A methionine lay at the heart of the binding site on the target, a bacterial EthD domain-containing protein. Its flexible, nonpolar side chain belonged to a hydrophobic patch of helix and strand residues, bordered by acidic groups and histidines.

Target sequence: MIKVSMLYPNKEGGRFDVDYYLGHHVPLSVSRFGAALKGYSVEQGINAGLSGSRPPYLFASHLLFDSLEAFHAAFEPHAEELMLDMHNYTDIEMLVQISEVKVSG

Starting sequence of the 78-residue minibinder: SVKERLLRAAFRLVKEYAGGSKDSFFIYAEAVNLVLKHSERELEELARKLGLGSEEAARKIARVLFEEAVEEFKRASQ

Here is the predicted structure of the unmutated complex.
């Protein structure tokens, strides 16, 4: 199983439209990935572990797929639509990481 | 908008370059990040420096940004 992580760094002055992201972009993405999407989570940063600290990421999303091949097959037909939508909710650089899931609960 | 037109043009280039490959998602992400980090004014000034019309400017700027995204991908893969 692989996890695709999208991380939005806590940038001074950065724009992140939470209502659009949660209300439009996330449902759009879930709909487009369809049955290939095996699970997901969307997180808003609280802190960096120290009370009062700023979270390194304002927002993060994680998507689960059976394999890297399954992700690419599901993403490619919708790549332009999903990536284009990004300018509607943020001007923050999206950092990406693809990971192999070793253990899950 | 100018950003939307640039994104569409850049994404066509990404699809042509890496469509169907396991690297396409990263290159799409780099292309969108490069467009989003520039203000509307910065993109308009680049078009003026290249001496381009509206639609032709979008295609030429998209090519420049796409090539930068590919270079970032190559650096990240080393």
């Amino acid at each position: 199983m692989i996890k695709v992580s999208m991380l939005y760094p806590n940038k001074e002055g950065g724009r992140f439209d939470v209502d659009y992201y949660l209300g439009h972009h996330v449902p759009l993405s879930v709909s487009r990935f369809g049955a290939a999407l095996k699970g997901y989570s969307v997180e808003q940063g609280i802190n960096a572990g120290l009370s009062g600290s700023r979270p390194p990421y304002l927002f993060a999303s994680h998507l689960l797929f059976d394999s890297l091949e399954a992700f690419h097959a599901a993403f490619e037909p919708h790549a332009e639509e999903l990536m284009l939508d990004m300018h509607n909710y943020t001007d923050i650089e999206m950092l990406v990481q693809i990971s192999e899931v070793k253990v899950s609960g | 908008s100018v950003k939307e037109r640039l994104l569409r043009a850049a994404f066509r280039l990404v699809k042509e370059y890496a469509g169907g490959s396991k690297d396409s998602f990263f290159i799409y992400a780099e292309a969108v990040n490069l467009v989003l980090k520039h203000s509307e004014r910065e993109l308009e000034e680049l078009a003026r420096k290249l001496g381009l019309g509206s639609e032709e400017a979008a295609r030429k700027i998209a090519r420049v940004l796409f090539e930068e995204a590919v270079e970032e991908f190559k650096r990240a893969s080393q």

All structures and binding effects described here were computed, and none is an experimental finding.

That methionine, the target's Met83, initially met the binder's Phe11 from helix 1 and its Phe25 and Tyr28 from helix 2. The loop between these helices hydrogen-bonded to the target's His72 and Glu76. Every mutation below was made in the binder, with the starting design as the first running best.

## Variant 1: positions 22, 25 and 33

In silico, with histidine in place of Lys22, leucine in place of Phe25 and lysine in place of Asn33, affinity declined sharply relative to the running best. The original residues had touched separate parts of the target: Lys22 met His72, Phe25 the hydrophobic patch around Phe71, and Asn33 the backbone of Met94. No reliable complex emerged to show which change mattered.

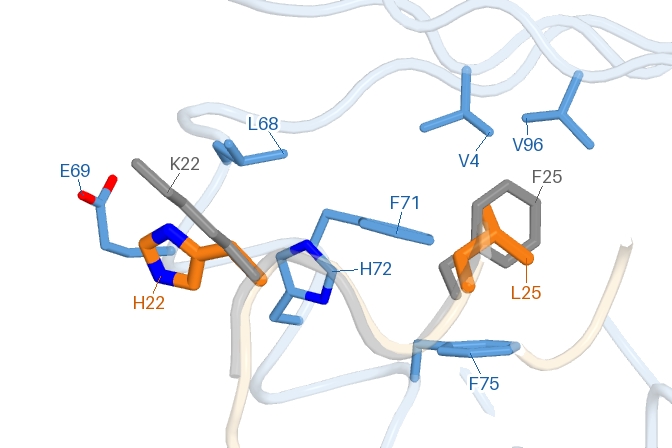
Leucine in place of Phe25 and histidine in place of Lys22, with old side chains gray, new ones orange, and target residues, including Phe71, His72 and Phe75, blue. Here and below, any dashes link polar atoms that lie close in one sampled model; only those that persist from model to model count as bonds in the text.

## Variant 2: positions 15, 26 and 33

Given glutamate in place of Lys15, asparagine in place of Phe26 and aspartate in place of Asn33, the complex was predicted to form far less readily. Its geometry was uncertain, but Lys15 had lain near the target's Glu80 and Asn33 against its Glu93, so both new carboxylates may have met repulsion.

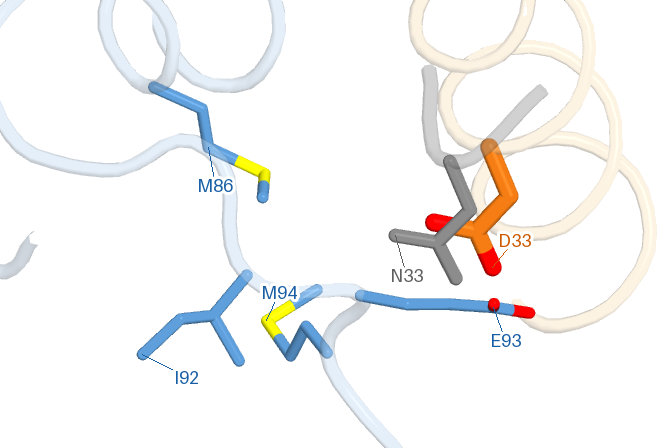
Aspartate in place of Asn33, beside the target's Glu93 and Met94.

## Variant 3: positions 11, 15 and 25

Predicted affinity with serine in place of Phe11, tyrosine in place of Lys15 and tryptophan in place of Phe25 stood far below that of the running best. The binder could not be placed reliably. Serine probably left the target's Met83 and Leu84 poorly covered, while tryptophan may have crowded the space Phe25 had filled.

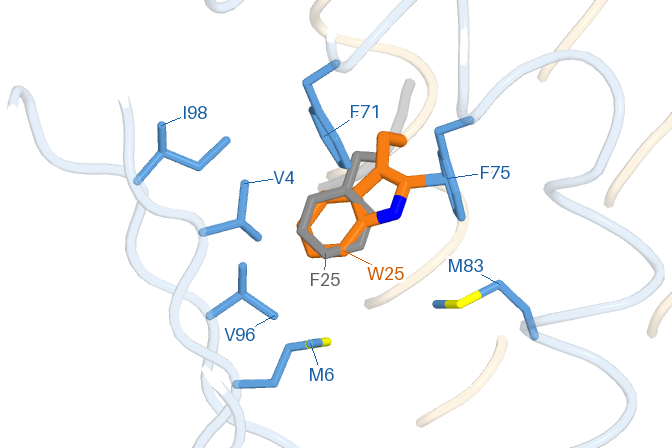
Tryptophan in place of Phe25, among the target's Phe71, Phe75 and Val96.

## Variant 4: positions 19, 28 and 32

Once it carried asparagine in place of Gly19, asparagine in place of Tyr28 and isoleucine in place of Val32, the design became a much weaker predicted binder. Tyr28 had rested on the target's Phe75, Ala79, Glu80 and Met83. A short polar amide seemed unlikely to cover that surface, though no dependable structure confirmed this.

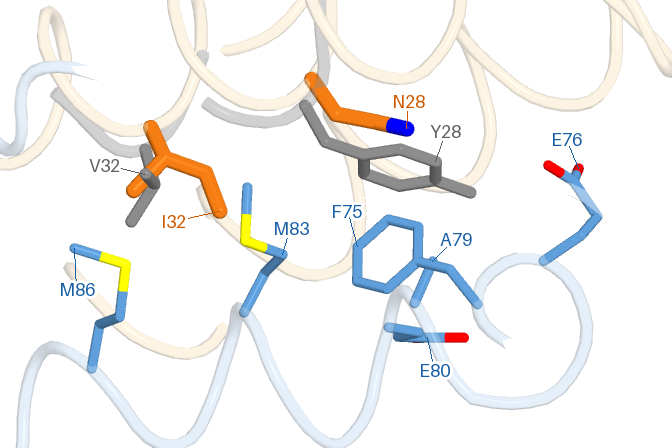
Asparagine in place of Tyr28 and isoleucine in place of Val32, near the target's Phe75, Met83 and Met86.

## Variant 5: positions 11 and 25

The binder received methionine in place of Phe11 and aspartate in place of Phe25. What followed for predicted binding was severe impairment. The binding mode was unresolved, but a likely cost was stripping water from a carboxylate to seat it among the target's Val4, Phe71 and Phe75.

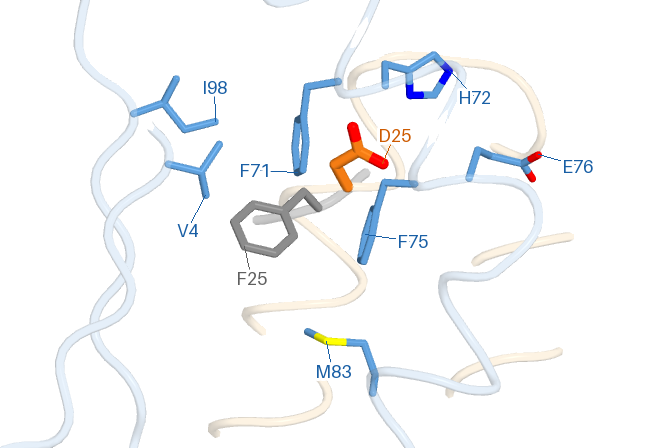
Aspartate in place of Phe25, near the target's Val4, Phe71 and Phe75.

## Variant 6: positions 11, 20 and 22

With tyrosine in place of Phe11, lysine in place of Gly20 and glutamine in place of Lys22, computed affinity declined steeply. The backbones of Gly20 and Lys22 had hydrogen-bonded to the target's Glu76 and His72. Glycine permits turns that other residues resist, so the loop may have been distorted, but the model was too uncertain to tell.

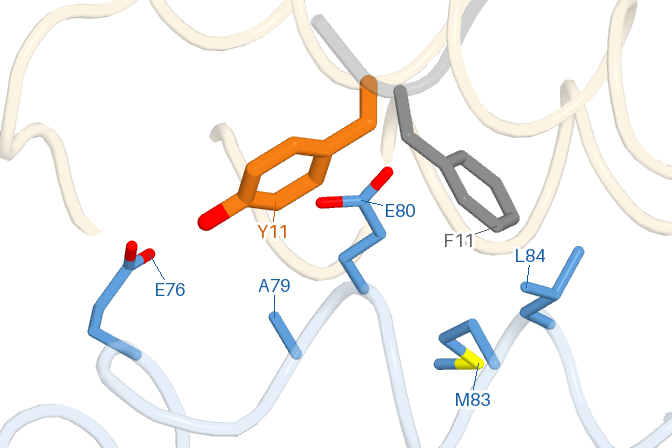
Tyrosine in place of Phe11, beside the target's Glu80, Met83 and Leu84.

## Variant 7: positions 15, 29 and 33

When the binder took glutamate in place of Lys15, threonine in place of Ala29 and serine in place of Asn33, its complex was expected to form much less readily. No trustworthy arrangement was found. Serine may have fallen short of the target's Met94 backbone, threonine may have crowded its Val96, and glutamate may have repelled its Glu80.

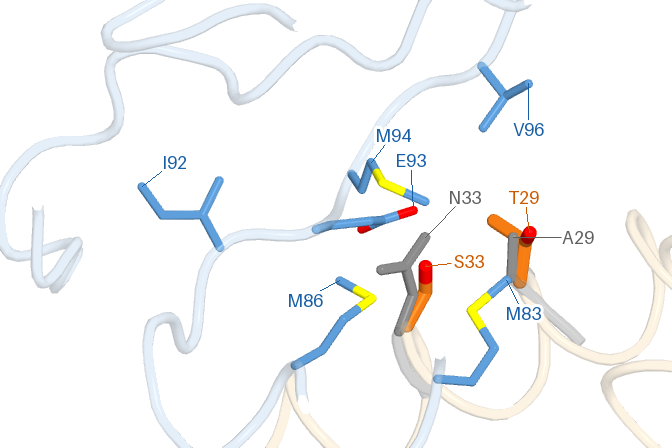
Serine in place of Asn33 and threonine in place of Ala29, near the target's Glu93, Met94 and Val96.

## Variant 8: positions 11, 46 and 62

Modelled affinity with leucine in place of Phe11, methionine in place of Leu46 and glycine in place of Ala62 stood far above that of the running best. Leu11 still covered the target's Met83 and Leu84 but no longer touched its Glu80, which formed a salt bridge with the binder's Lys15. The smaller side chain plausibly made room for that pairing. Positions 46 and 62, in helices 3 and 4, had no lasting target contact, though indirect effects remained possible. All three mutations were carried forward.

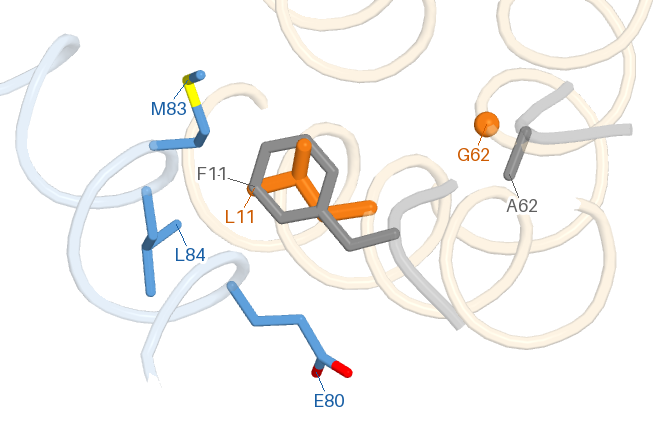
Leucine in place of Phe11 and glycine in place of Ala62, with the target's Glu80, Met83 and Leu84.

## Variant 9: positions 4 and 28

With tyrosine in place of Glu4 and serine in place of Tyr28, the design became a far weaker binder in the model. Tyr4 added contact with the target's Leu84, but Ser28 lost the target's Phe75 and Ala79, keeping only Met83. Losing the ring's broad packing probably outweighed the gain.

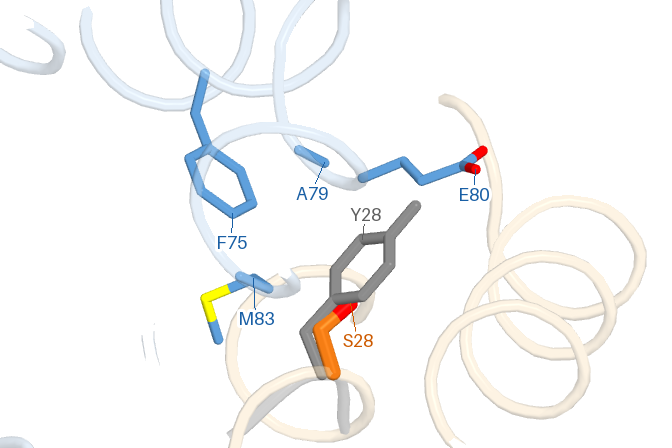
Serine in place of Tyr28, facing the target's Phe75, Ala79 and Met83.

## Variant 10: positions 7, 11 and 12

Helix 1 received serine in place of Leu7, proline in place of Leu11 and valine in place of Arg12. Predicted binding suffered greatly, and no credible complex emerged. Both leucines had packed against the target's Leu84, and proline, which lacks a backbone amide hydrogen, may also have broken the helix.

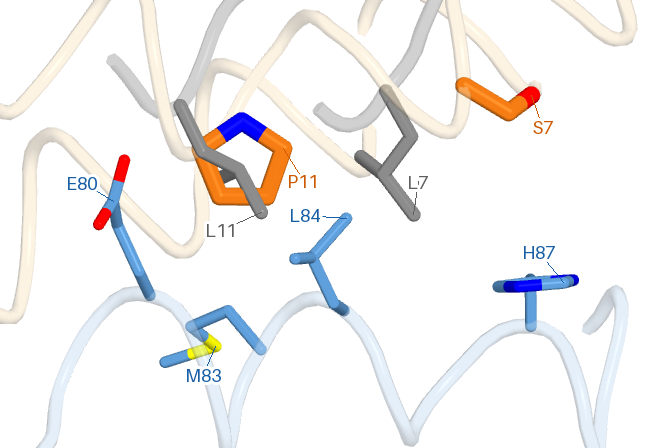
Proline in place of Leu11 and serine in place of Leu7, near the target's Met83, Leu84 and His87.

## Variant 11: positions 4 and 26

In silico, affinity declined with isoleucine in place of Glu4 and glutamate in place of Phe26. Ile4 kept the contact with the target's His87. In the running best, Phe26 had lain against the target's strand residues Val96 and Ile98, whereas Glu26 only grazed Val96, making lost hydrophobic cover the likelier cause.

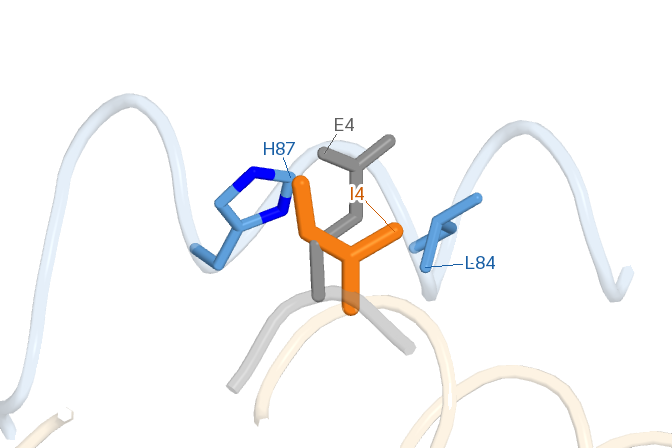
Isoleucine in place of Glu4, beside the target's Leu84 and His87.

## Variant 12: positions 8 and 33

Given leucine in place of Arg8 and glutamate in place of Asn33, the complex was predicted to form far less readily. Arg8 had leaned on the target's Leu84, and Asn33 on its Glu93. The new contacts were uncertain, but glutamate may have repelled that acid and forfeited the neighbouring backbone hydrogen bond.

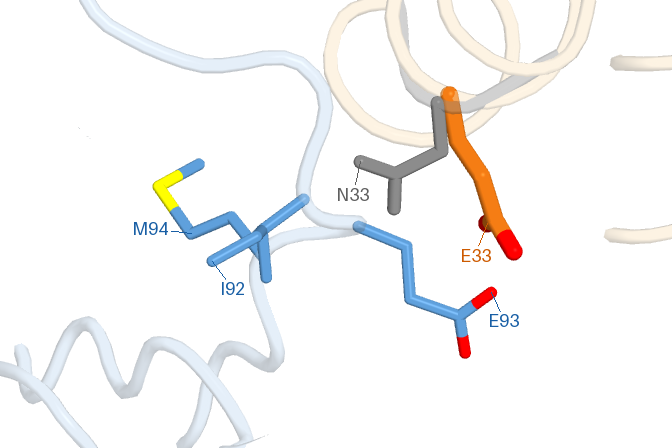
Glutamate in place of Asn33, beside the target's Ile92, Glu93 and Met94.

## Variant 13: positions 11 and 19

Computed affinity with methionine in place of Leu11 and histidine in place of Gly19 stood below that of the running best. Met11 lay against the target's Glu80 instead of its Met83 and Leu84, suggesting that branched leucine fitted the nonpolar surface better. His19, like glycine, only skimmed the target's Glu76, though it could have strained the loop.

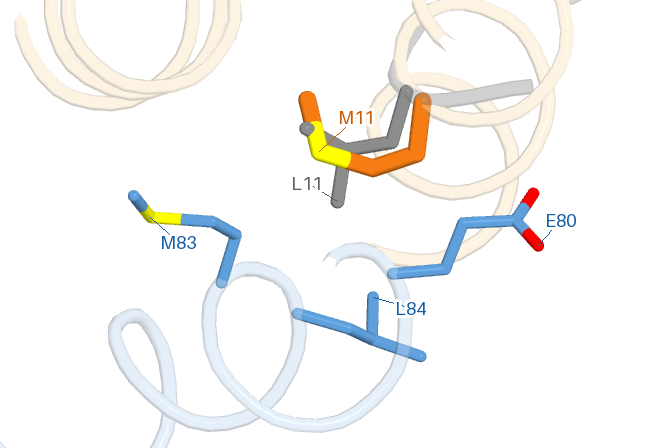
Methionine in place of Leu11, near the target's Glu80, Met83 and Leu84.

## Variant 14: positions 34 and 68

Once glutamine in place of Leu34 and arginine in place of Glu68 were introduced, the design became a tighter predicted binder. Neither position, in helices 2 and 4, steadily touched the target before or after. Elsewhere, the binder's Lys3 reached the target's His87, and the binder's Leu36 exchanged the target's Met86 for Thr90 and Asp91. These shifts did not clearly explain the gain. Both mutations joined the running best.

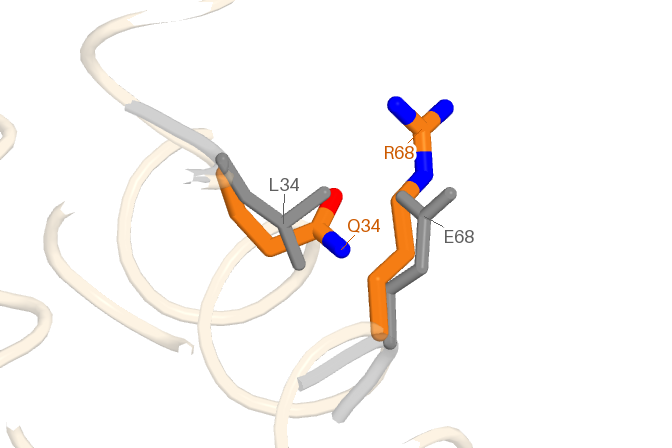
Glutamine in place of Leu34 and arginine in place of Glu68, with no target residue near enough to draw.

## Variant 15: positions 7 and 33

The binder was given glycine in place of Leu7 and isoleucine in place of Asn33. What followed for modelled binding was impairment. Gly7 lost the target's His87 and scarcely reached its Leu84. Ile33 still touched the target's Glu93, but its nonpolar side chain could not hydrogen-bond to the Met94 backbone. Either loss could have been responsible.

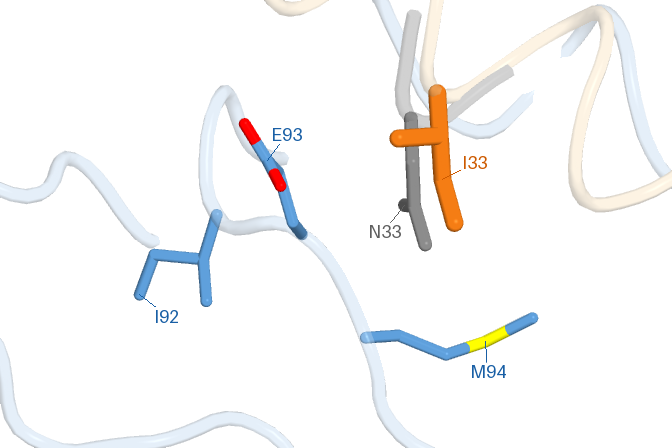
Isoleucine in place of Asn33, beside the target's Glu93 and Met94.

## Variant 16: positions 28, 37 and 54

With arginine in place of Tyr28, arginine in place of Lys37 and lysine in place of Ser54, affinity declined in silico. Arg28 kept tyrosine's packing partners and replaced a hydrogen bond to the target's Glu76 with a salt bridge. Arg37 paired with the target's Glu93, while Lys54 made no steady contact. The contacts alone did not explain the decline, although salt bridges often fail to repay the cost of removing water from their charges.

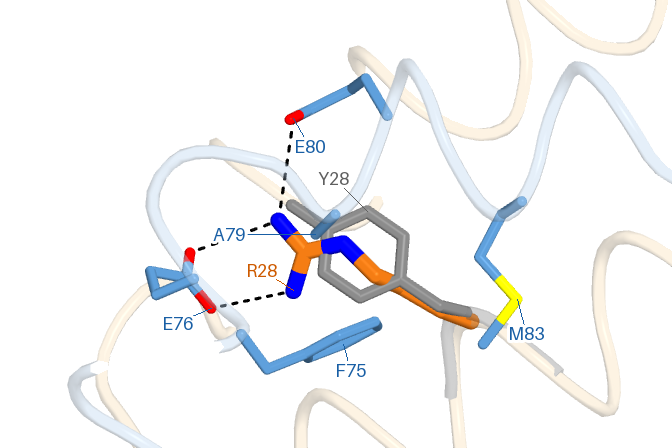
Arginine in place of Tyr28, near the target's Phe75, Glu76 and Met83.

## Variant 17: positions 25 and 68

With isoleucine in place of Phe25 and glutamate back in place of Arg68, the complex was expected to form about as readily as that of the running best. Ile25 lost the target's Val4 but kept its Phe71, Phe75 and Val96, suggesting that an aromatic ring was not essential here. The binder's loop also rearranged its hydrogen bonds. Neither mutation was carried forward.

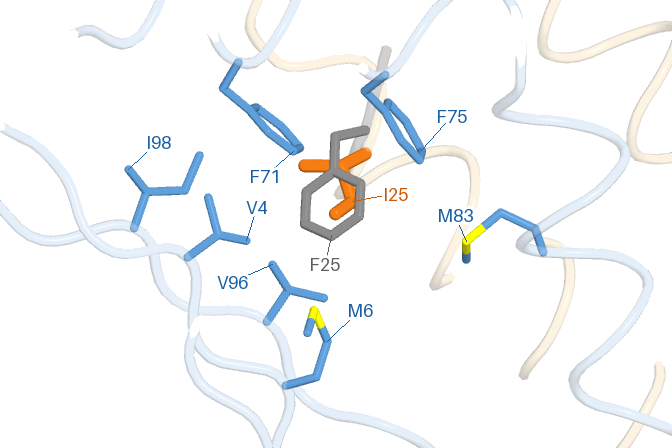
Isoleucine in place of Phe25, among the target's Val4, Phe71, Phe75 and Val96.

## Variant 18: positions 25 and 27

Predicted affinity with isoleucine in place of Phe25 and leucine in place of Ile27 stood below that of the running best. Ile25 had the same partners as in variant 17, and position 27 had no stable target contact with either side chain. Leu27 may have altered the binder's internal packing, but the two variants also differed at position 68, leaving the cause open.

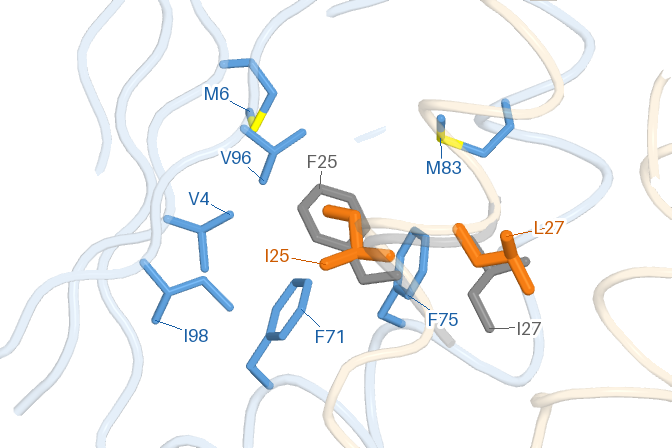
Isoleucine in place of Phe25 and leucine in place of Ile27, with the target's Phe71, Phe75 and Val96.

## What the target wanted

The best design overall was variant 14, with a confidently modelled interface and predicted binding far better than that of the start. It differed from the start by carrying Leu11, Gln34, Met46, Gly62 and Arg68.

Final sequence: SVKERLLRAALRLVKEYAGGSKDSFFIYAEAVNQVLKHSERELEEMARKLGLGSEEAARKIGRVLFERAVEEFKRASQ

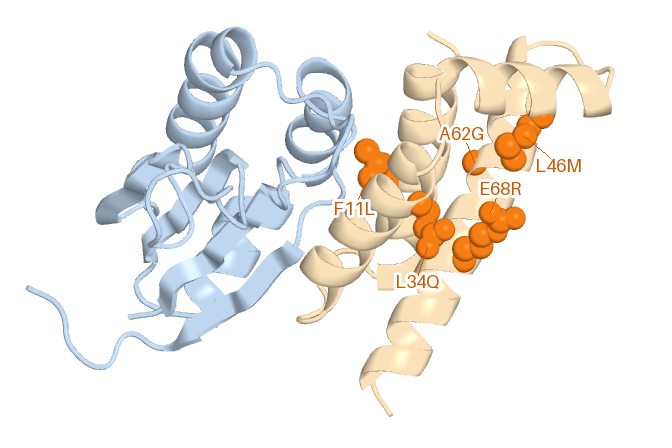
The whole final complex, with the target pale blue, the binder pale orange and side chains that differ from the start as orange spheres.

Because mutations always came in groups, the preference at each position was an inference. On the binder's helix 1, the predictions favored leucines at 7 and 11 over the target's Met83, Leu84 and His87, with lysine at 15 beside its Glu80. On helix 2, they favored a substantial hydrophobic side chain at 25 (phenylalanine, or isoleucine in one setting), phenylalanine at 26, and tyrosine at 28 across the target's Phe75, Ala79 and Met83. The binder's Val32 and Leu36 extended this nonpolar face. At the edges, asparagine at 33 hydrogen-bonded to the target's Met94 backbone, and the binder's glycine-containing loop and Ser24 engaged the target's His72 and Glu76.

The predictions disfavored variants with small or charged residues at the hydrophobic anchors, proline in helix 1, or acids facing the target's Glu80 and Glu93, along with every variant that replaced the binder's Asn33. Overall, they favored well-fitted nonpolar packing, flanked by hydrogen bonds, over simply adding bulk or salt bridges.